A tyrosine in a loop of the target, a bacterial YdhG-like domain-containing protein, is the landmark of this binding site: side chains from both helices of the starting 63-residue minibinder gather around it. All structures and outcomes described here are computed predictions, and none has been measured.

Target sequence: MALTEFKTIDDYLASLSEENKAGVRAICDAIKRAVPEAEGVISYQIPAFRHNGGWIFYVSAHKDHYSLSCPPPIPSFEAFKDELARYAKTKSALKLPKKELLPIRLIETMAALHARYNLEQAGKKRGKA

Starting binder: SEEEAELEEAFINELEFIAEVFEELLENYGGEEAEYLRKMLAKAFARAYRKYRKKREELYESQ

Backbone model:
């Protein structure tokens, strides 16, 4: 299999099985619904969404799970600690098992929180000027 | 200083994030594809380091 440099989220989706494509699309759609102004790009060969100079989420499909990830700090990991306790999680990533329904509403809420956080951080930079 | 420590912490966090992303990607590939991903990983680390160095230089220039 030839692996090529992806330039767009559609390029990444085209590389996936139909199951993985559907899951990644559902997660990406949830992020865009929560943060319509977010820019979707490819970063590190996977879909990523950014807003106001900060990342909201990176999204990727793997053998048994989808990953939602972000460079720390990740405010939603603390804010929704109880809701996320059922999932495998690292400092940077949340792993969503494919065998379970995706927590779409929670994903939307987490994305919105990250968008607000990014806006607040952008405001602090302006205030220092 | 606190600002220098914050920049370094952010840089280390970014390196760990990059490593985690590529580690998961590499779970699905071997051979030529894995070699390609490792080259991309190395480039991603280099880019992150250059960004950190530039921000550090900007910090010193603003003092």
């Amino acid at each position: 299999m030839a692996l090529t440099e992806f330039k767009t989220i559609d390029d990444y989706l085209a590389s996936l099985s139909e199951e993985n494509k559907a899951g990644v699309r559902a997660i990406c759609d949830a992020i865009k619904r929560a943060v319509p102004e977010a820019e979707g790009v490819i970063s590190y060969q996977i879909p990523a969404f950014r807003h106001n100079g900060g990342w909201i989420f990176y999204v990727s499909a793997h053998k048994d799970h989808y990953s939602l990830s972000c460079p720390p700090p990740i405010p939603s990991f603390e804010a929704f600690k109880d809701e996320l306790a059922r999932y495998a999680k690292t400092k940077s990533a949340l792993k969503l098992p494919k065998k379970e329904l995706l927590p779409i509403r929670l994903i939307e809420t987490m994305a919105a929180l990250h968008a607000r956080y990014n806006l607040e951080q952008a405001g602090k930079k302006r205030g220092k000027a | 200083s606190e600002e220098e420590a914050e920049l370094e912490e952010a840089f280390i966090n970014e390196l760990e994030f990059i490593a985690e992303v590529f580690e998961e990607l590499l779970e699905n590939y071997g051979g030529e594809e894995a070699e390609y991903l490792r080259k991309m990983l190395a480039k991603a680390f280099a880019r992150a380091y250059r960004k950190y160095r530039k921000k550090r230089e900007e910090l010193y220039e603003s003092q």

That tyrosine is target Y44, and it meets binder F17, I18 and F22 from the first helix and A44 from the second. Glutamates on the first helix face nearby polar and basic target residues, while the second helix also rests against target L3. Each round makes substitutions in the working design, meaning the best one so far.

## Round 1: E16L

The substitution E16L is predicted to be roughly neutral. Binder E16, on the first helix, forms a salt bridge with target K91, whereas leucine finds no lasting partner. Binder E20 gains a hydrogen bond to target S92, and binder E24 loses one to target H62. The salt bridge appears dispensable, but the starting sequence remains the working design.

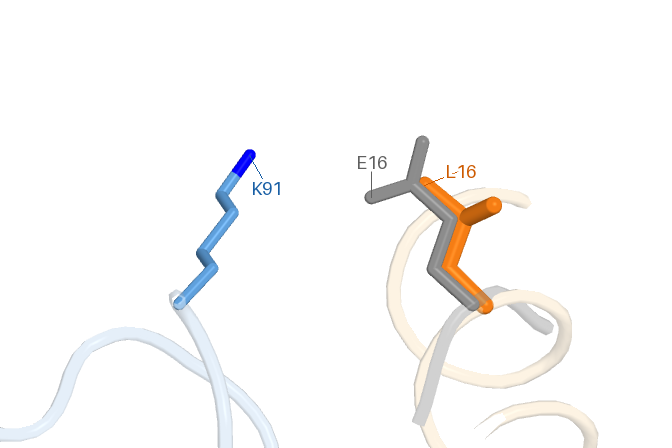
E16L beside target K91, with the old side chain in gray, the new one in orange and the target in blue. Only one of the repeated predictions is pictured each time, with dashes for its possible hydrogen bonds; a bond that most other predictions lack is treated as absent in the text.

## Round 2: E16Y and F17W

Together, E16Y and F17W are predicted to weaken binding, and are not kept. Binder F17 nestles among target Y44, Y58, S69, C70, P71 and S92, and tryptophan retains all of these but S69. Tyrosine at position 16 gives up the salt bridge. Since that loss is tolerated in round 1, a poor fit of the larger indole ring is the likelier cause, although neither change is tested alone.

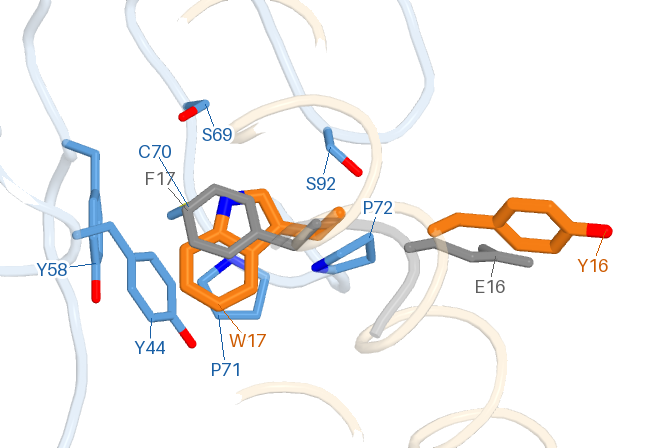
F17W and E16Y, with target residues including Y44, Y58, S69 and P71.

## Round 3: F17G and E33V

With F17G and E33V, predicted binding is far weaker, and the pair is discarded. The binder can no longer be placed reliably, so its new contacts are unknown. Glycine removes the ring lying against target Y44 and Y58 and tends to destabilize helices, while valine replaces a second-helix glutamate that touches target L3. Losing the ring plausibly matters more, but the effects cannot be separated.

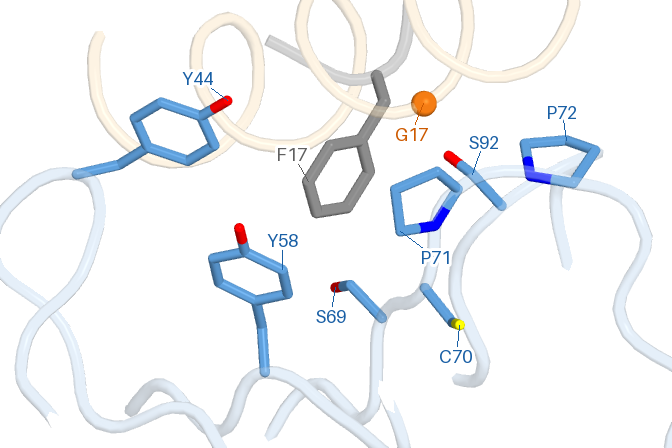
F17G among target residues including Y44, Y58, C70 and P71.

## Round 4: Y29W

Y29W leaves predicted binding about the same and is not adopted. Binder Y29, in the loop between the helices, only grazes target L3, and tryptophan makes no persistent contact. A larger ring seems to offer little at this edge of the interface.

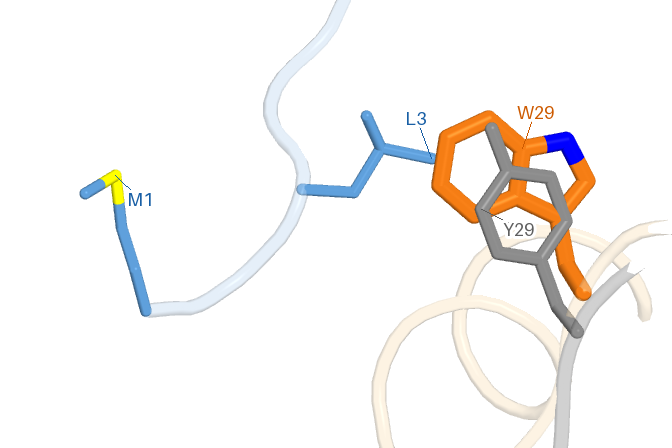
Y29W, shown with target M1 and L3.

## Round 5: E16D and F17Y

The combination of E16D and F17Y is predicted to be deleterious, so the working design stands. Aspartate preserves the salt bridge to target K91, and tyrosine keeps the phenylalanine's neighbours while adding a hydrogen bond to target S69. These contacts do not explain the decline. One possibility is that removing water from the new hydroxyl costs more than its bond repays, though the shorter aspartate may also contribute.

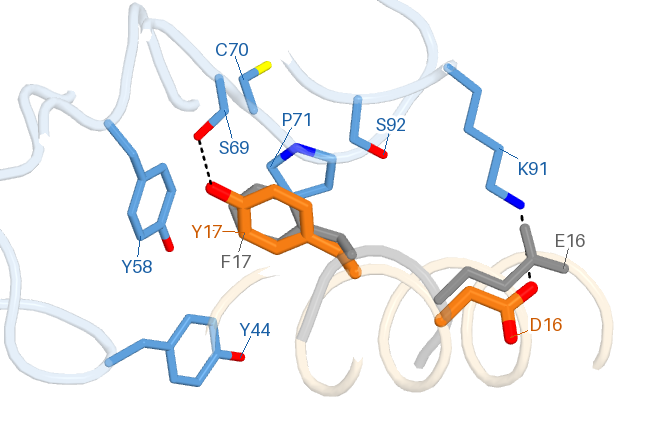
F17Y and E16D, with target residues including Y44, Y58, S69 and K91.

## Round 6: L37A

L37A is predicted to weaken binding and is set aside. Binder L37, on the second helix, lies against target L3, which alanine can scarcely reach. Farther off, binder E24 loses its hydrogen bond to target H65. The leucine probably supplies useful hydrophobic contact near the target's amino terminus and may help seat the binder as a whole.

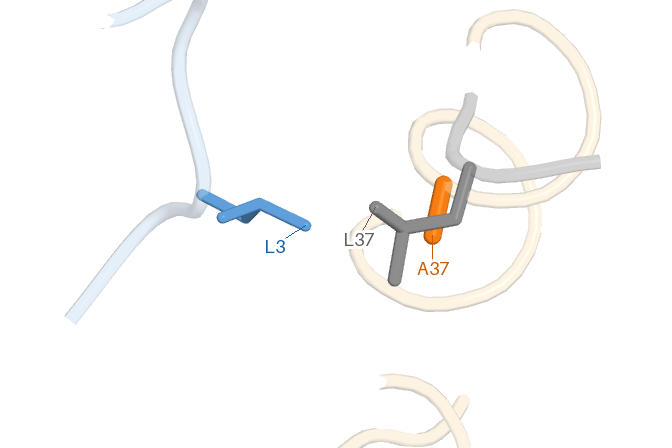
L37A next to target L3.

## Round 7: I18R

Predicted binding is weaker with I18R, and isoleucine stays. Binder I18 presses against target Y44. Arginine maintains that contact and adds a hydrogen bond to the same tyrosine, while binder E20 gains one to target S92. The added bonds give no account of the result, which may instead reflect the cost of confining a flexible, charged side chain where a compact nonpolar one fits.

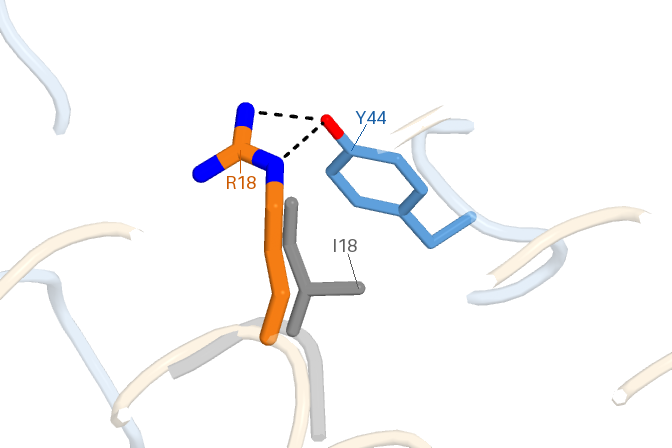
I18R beside target Y44.

## Round 8: I18R and L25N

Pairing I18R with L25N is predicted to be deleterious, and neither is retained. Arginine now hydrogen bonds to target Y58, and both it and binder F17 lose their packing against target Y44. At position 25 of the first helix, asparagine, like leucine, only skims target Y44, Q45, I46 and H62. Because I18R is unfavorable alone, the decline cannot be assigned to L25N.

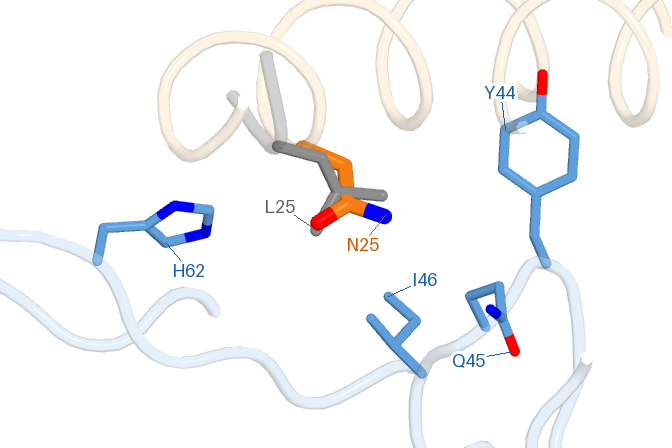
L25N with target Y44, Q45, I46 and H62.

## Round 9: Y29F

Y29F is predicted to be essentially neutral, leaving the working design as it is. The faint contact with target L3 disappears, and binder E20 picks up a hydrogen bond to target S92. Taken with round 4, this suggests that the binder's loop accepts different aromatic rings and has no need of the hydroxyl.

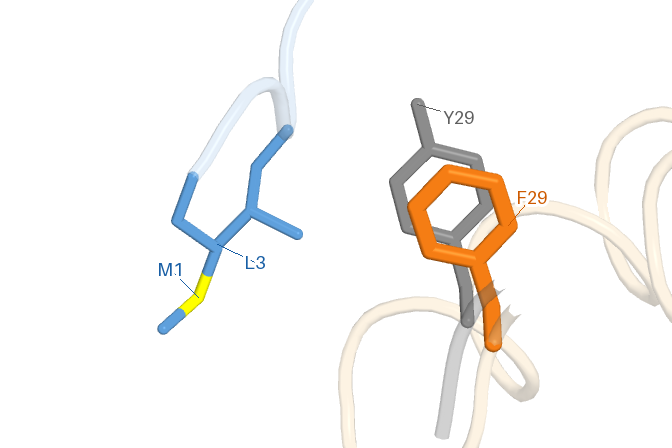
Y29F, shown with target M1 and L3.

## Round 10: E14W and I18M

Introducing E14W and I18M makes little difference to predicted binding, and neither is carried forward. Binder E14, on the first helix, hardly reaches target Y44, whereas tryptophan spreads across target Y44, W55 and P71. Methionine preserves the isoleucine's contact with Y44, but binder F17 loses its own. The new packing may simply be traded for the old.

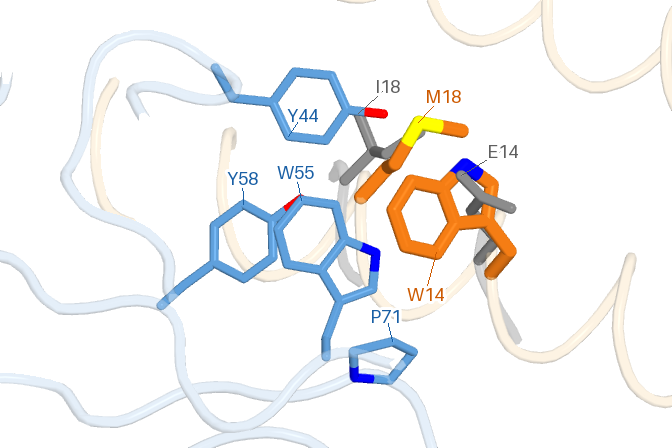
E14W and I18M with target Y44, W55, Y58 and P71.

## Round 11: L25Y

With L25Y, predicted binding is about unchanged, so leucine remains. In place of the leucine's glancing contacts, tyrosine lies against target Q45 and I46 and hydrogen bonds to the Q45 backbone. Binder V21 also meets target I46. There appears to be room for a ring here, but the richer contacts bring no evident advantage.

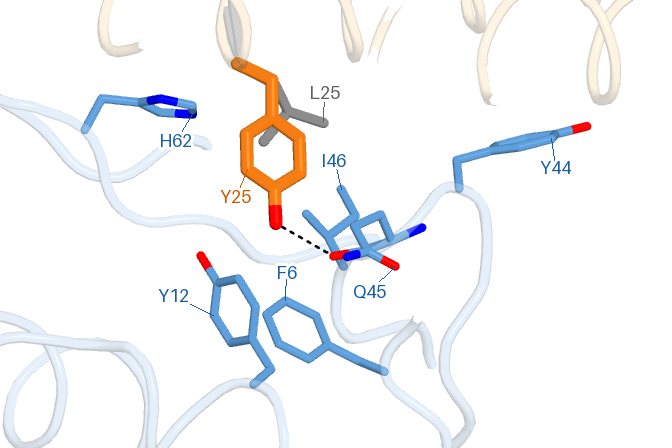
L25Y among target residues including Y44, Q45, I46 and H62.

## Round 12: E24T

E24T is predicted to weaken binding and is dropped. From the first helix, binder E24 hydrogen bonds to target H62, H65 and S67 and forms a salt bridge with target K95. Threonine holds on only to H62, through packing and a backbone hydrogen bond. This polar cluster seems to call for the reach and negative charge of glutamate, both of which threonine lacks.

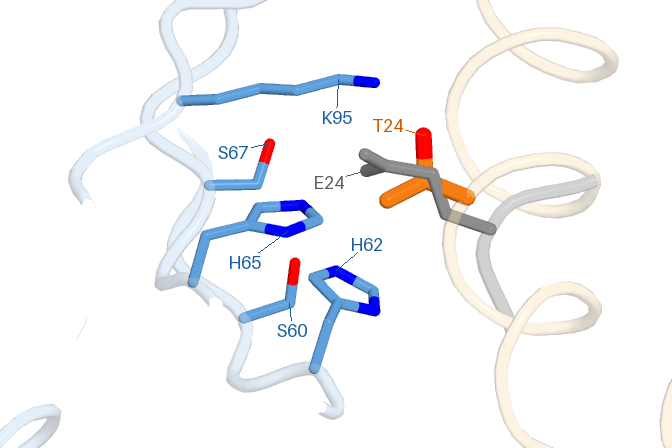
E24T with target S60, H62, H65, S67 and K95.

## Round 13: N28T

N28T is predicted to strengthen binding and enters the working design. Binder N28, at the end of the first helix, merely brushes target A61, H62 and K63, whereas threonine forms a hydrogen bond to H62. Binder V21 and M40 also come to rest on target Y44. A well-placed hydroxyl may secure this end of the helix and let the rest of the binder settle closer.

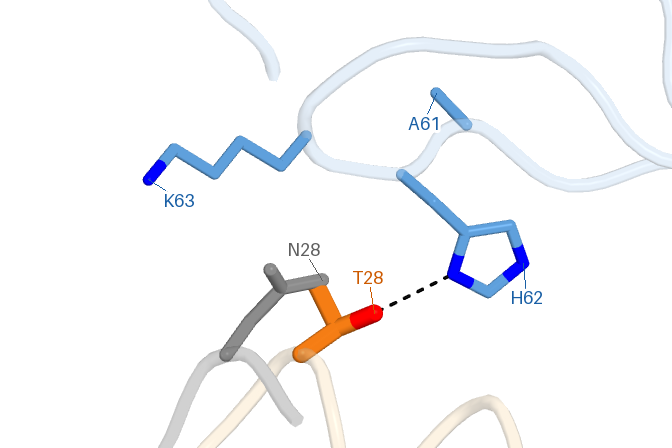
N28T beside target A61, H62 and K63.

## Round 14: E3Q and Y36F

Making E3Q and Y36F together is predicted to be beneficial, and both join N28T in the working design. Binder position 3, early in the first helix, has no stable target contact before or after. On the second helix, binder Y36 by now lies against target T4 and E5 and hydrogen bonds to the E5 backbone. Phenylalanine forfeits that bond but extends the packing to target L3, while binder M40 shifts from target Y44 and Q45 to E5. A less polar ring may suit this segment better, although a contribution from E3Q cannot be excluded.

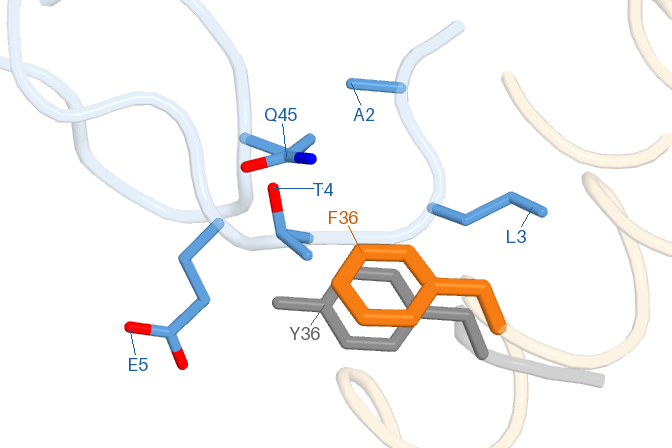
Y36F with target A2, L3, T4, E5 and Q45.

## Round 15: Y29R and F36P

Predicted binding is weaker after Y29R and F36P, which are not kept. Binder Y29 touches target M1 in the working design, whereas arginine reaches target F6 and hydrogen bonds to the backbone of target T4. Proline retains only target L3 of the phenylalanine's partners. Several contacts appear elsewhere, including a salt bridge from binder E24 to target K95, while binder L25 leaves target I46. Proline may both shrink the contact surface and strain the second helix, but its effect is not isolated.

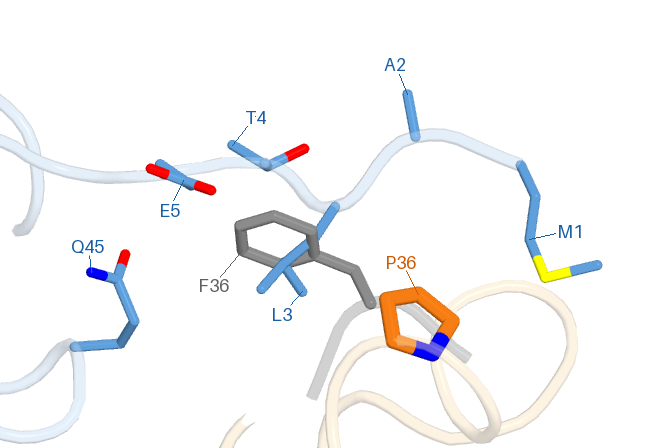
F36P with target residues including L3, T4 and E5.

## Round 16: E20Y and E33M

E20Y combined with E33M is predicted to be strongly deleterious, and both glutamates stay. Binder E20, on the first helix, hydrogen bonds to target T90 and S92, including the S92 backbone. Tyrosine instead bonds to target S67 and leans on target A93, while binder E24 loses its bonds to target H65 and S67. Methionine at position 33 exchanges packing and a hydrogen bond at target M1 for packing against target A2 and L3. The bulky tyrosine plausibly disrupts the polar network of the first helix, though E33M may share responsibility.

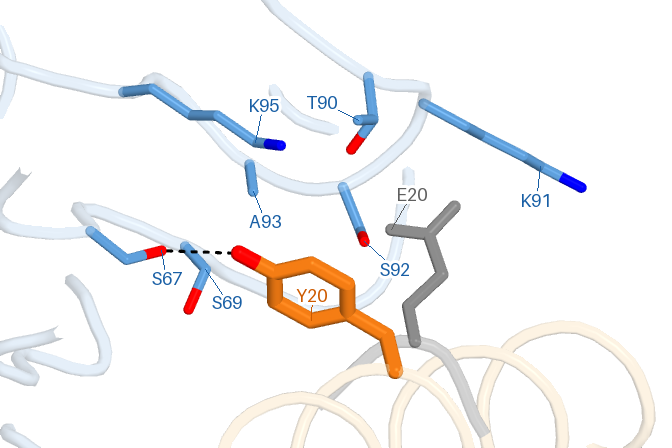
E20Y among target residues including S67, T90, S92 and A93.

## Round 17: F17D

F17D is predicted to weaken binding greatly and is rejected. Of the target residues surrounding the phenylalanine, namely Y44, Y58, S69, C70, P71 and S92, aspartate touches only P71. A short, charged side chain presumably leaves this largely nonpolar pocket unfilled and is costly to bury. As a lone substitution, it gives the most direct evidence that binder F17 matters.

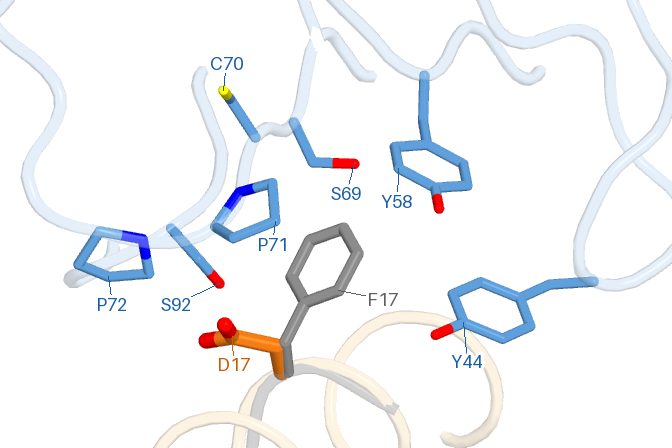
F17D with target residues including Y44, Y58, P71 and S92.

## The final design and what the site favors

The best design overall carries E3Q, N28T and Y36F, and its predicted binding is far stronger than that of the starting binder, with a confidently modelled interface.

Final binder: SEQEAELEEAFINELEFIAEVFEELLETYGGEEAEFLRKMLAKAFARAYRKYRKKREELYESQ

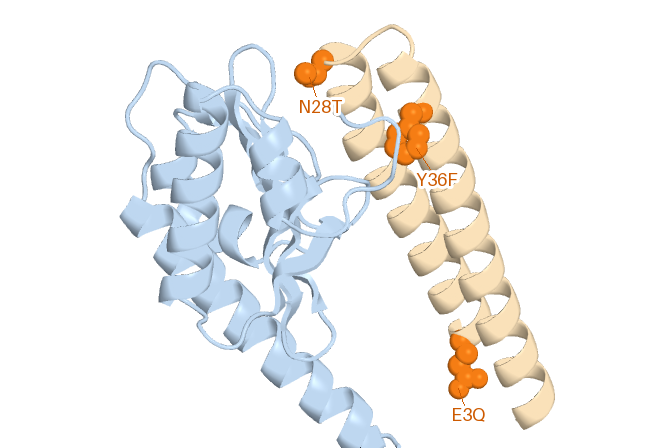
The final complex, with the target in pale blue, the binder in pale orange and the side chains that differ from the start as orange spheres.

The predictions favor a nonpolar core around target Y44. Phenylalanine is preferred at binder position 17, where every design carrying a replacement fares worse, and position 18 suits an uncharged, hydrophobic side chain such as isoleucine. Beside this core, they favor a row of polar partners on the binder: glutamate at 20 for target T90 and S92, glutamate at 24 for target H62, H65 and S67, and threonine at 28 for target H62. On the second helix, phenylalanine at 36 and leucine at 37 cover the target's amino-terminal segment. The evidence for positions 20 and 36 comes only from paired substitutions and is therefore less firm.

The same predictions argue against placing charge at binder position 17 or 18 and against shortening 24 or 37. More tentatively, they disfavor glycine at 17, a bulky ring at 20 and proline at 36. The salt bridge at 16 appears optional, and aromatic residues are tolerated at 14, 25 and 29 without clear gain. Added contacts alone are a poor guide at this site, since several variants acquire hydrogen bonds or packing with no improvement in predicted binding.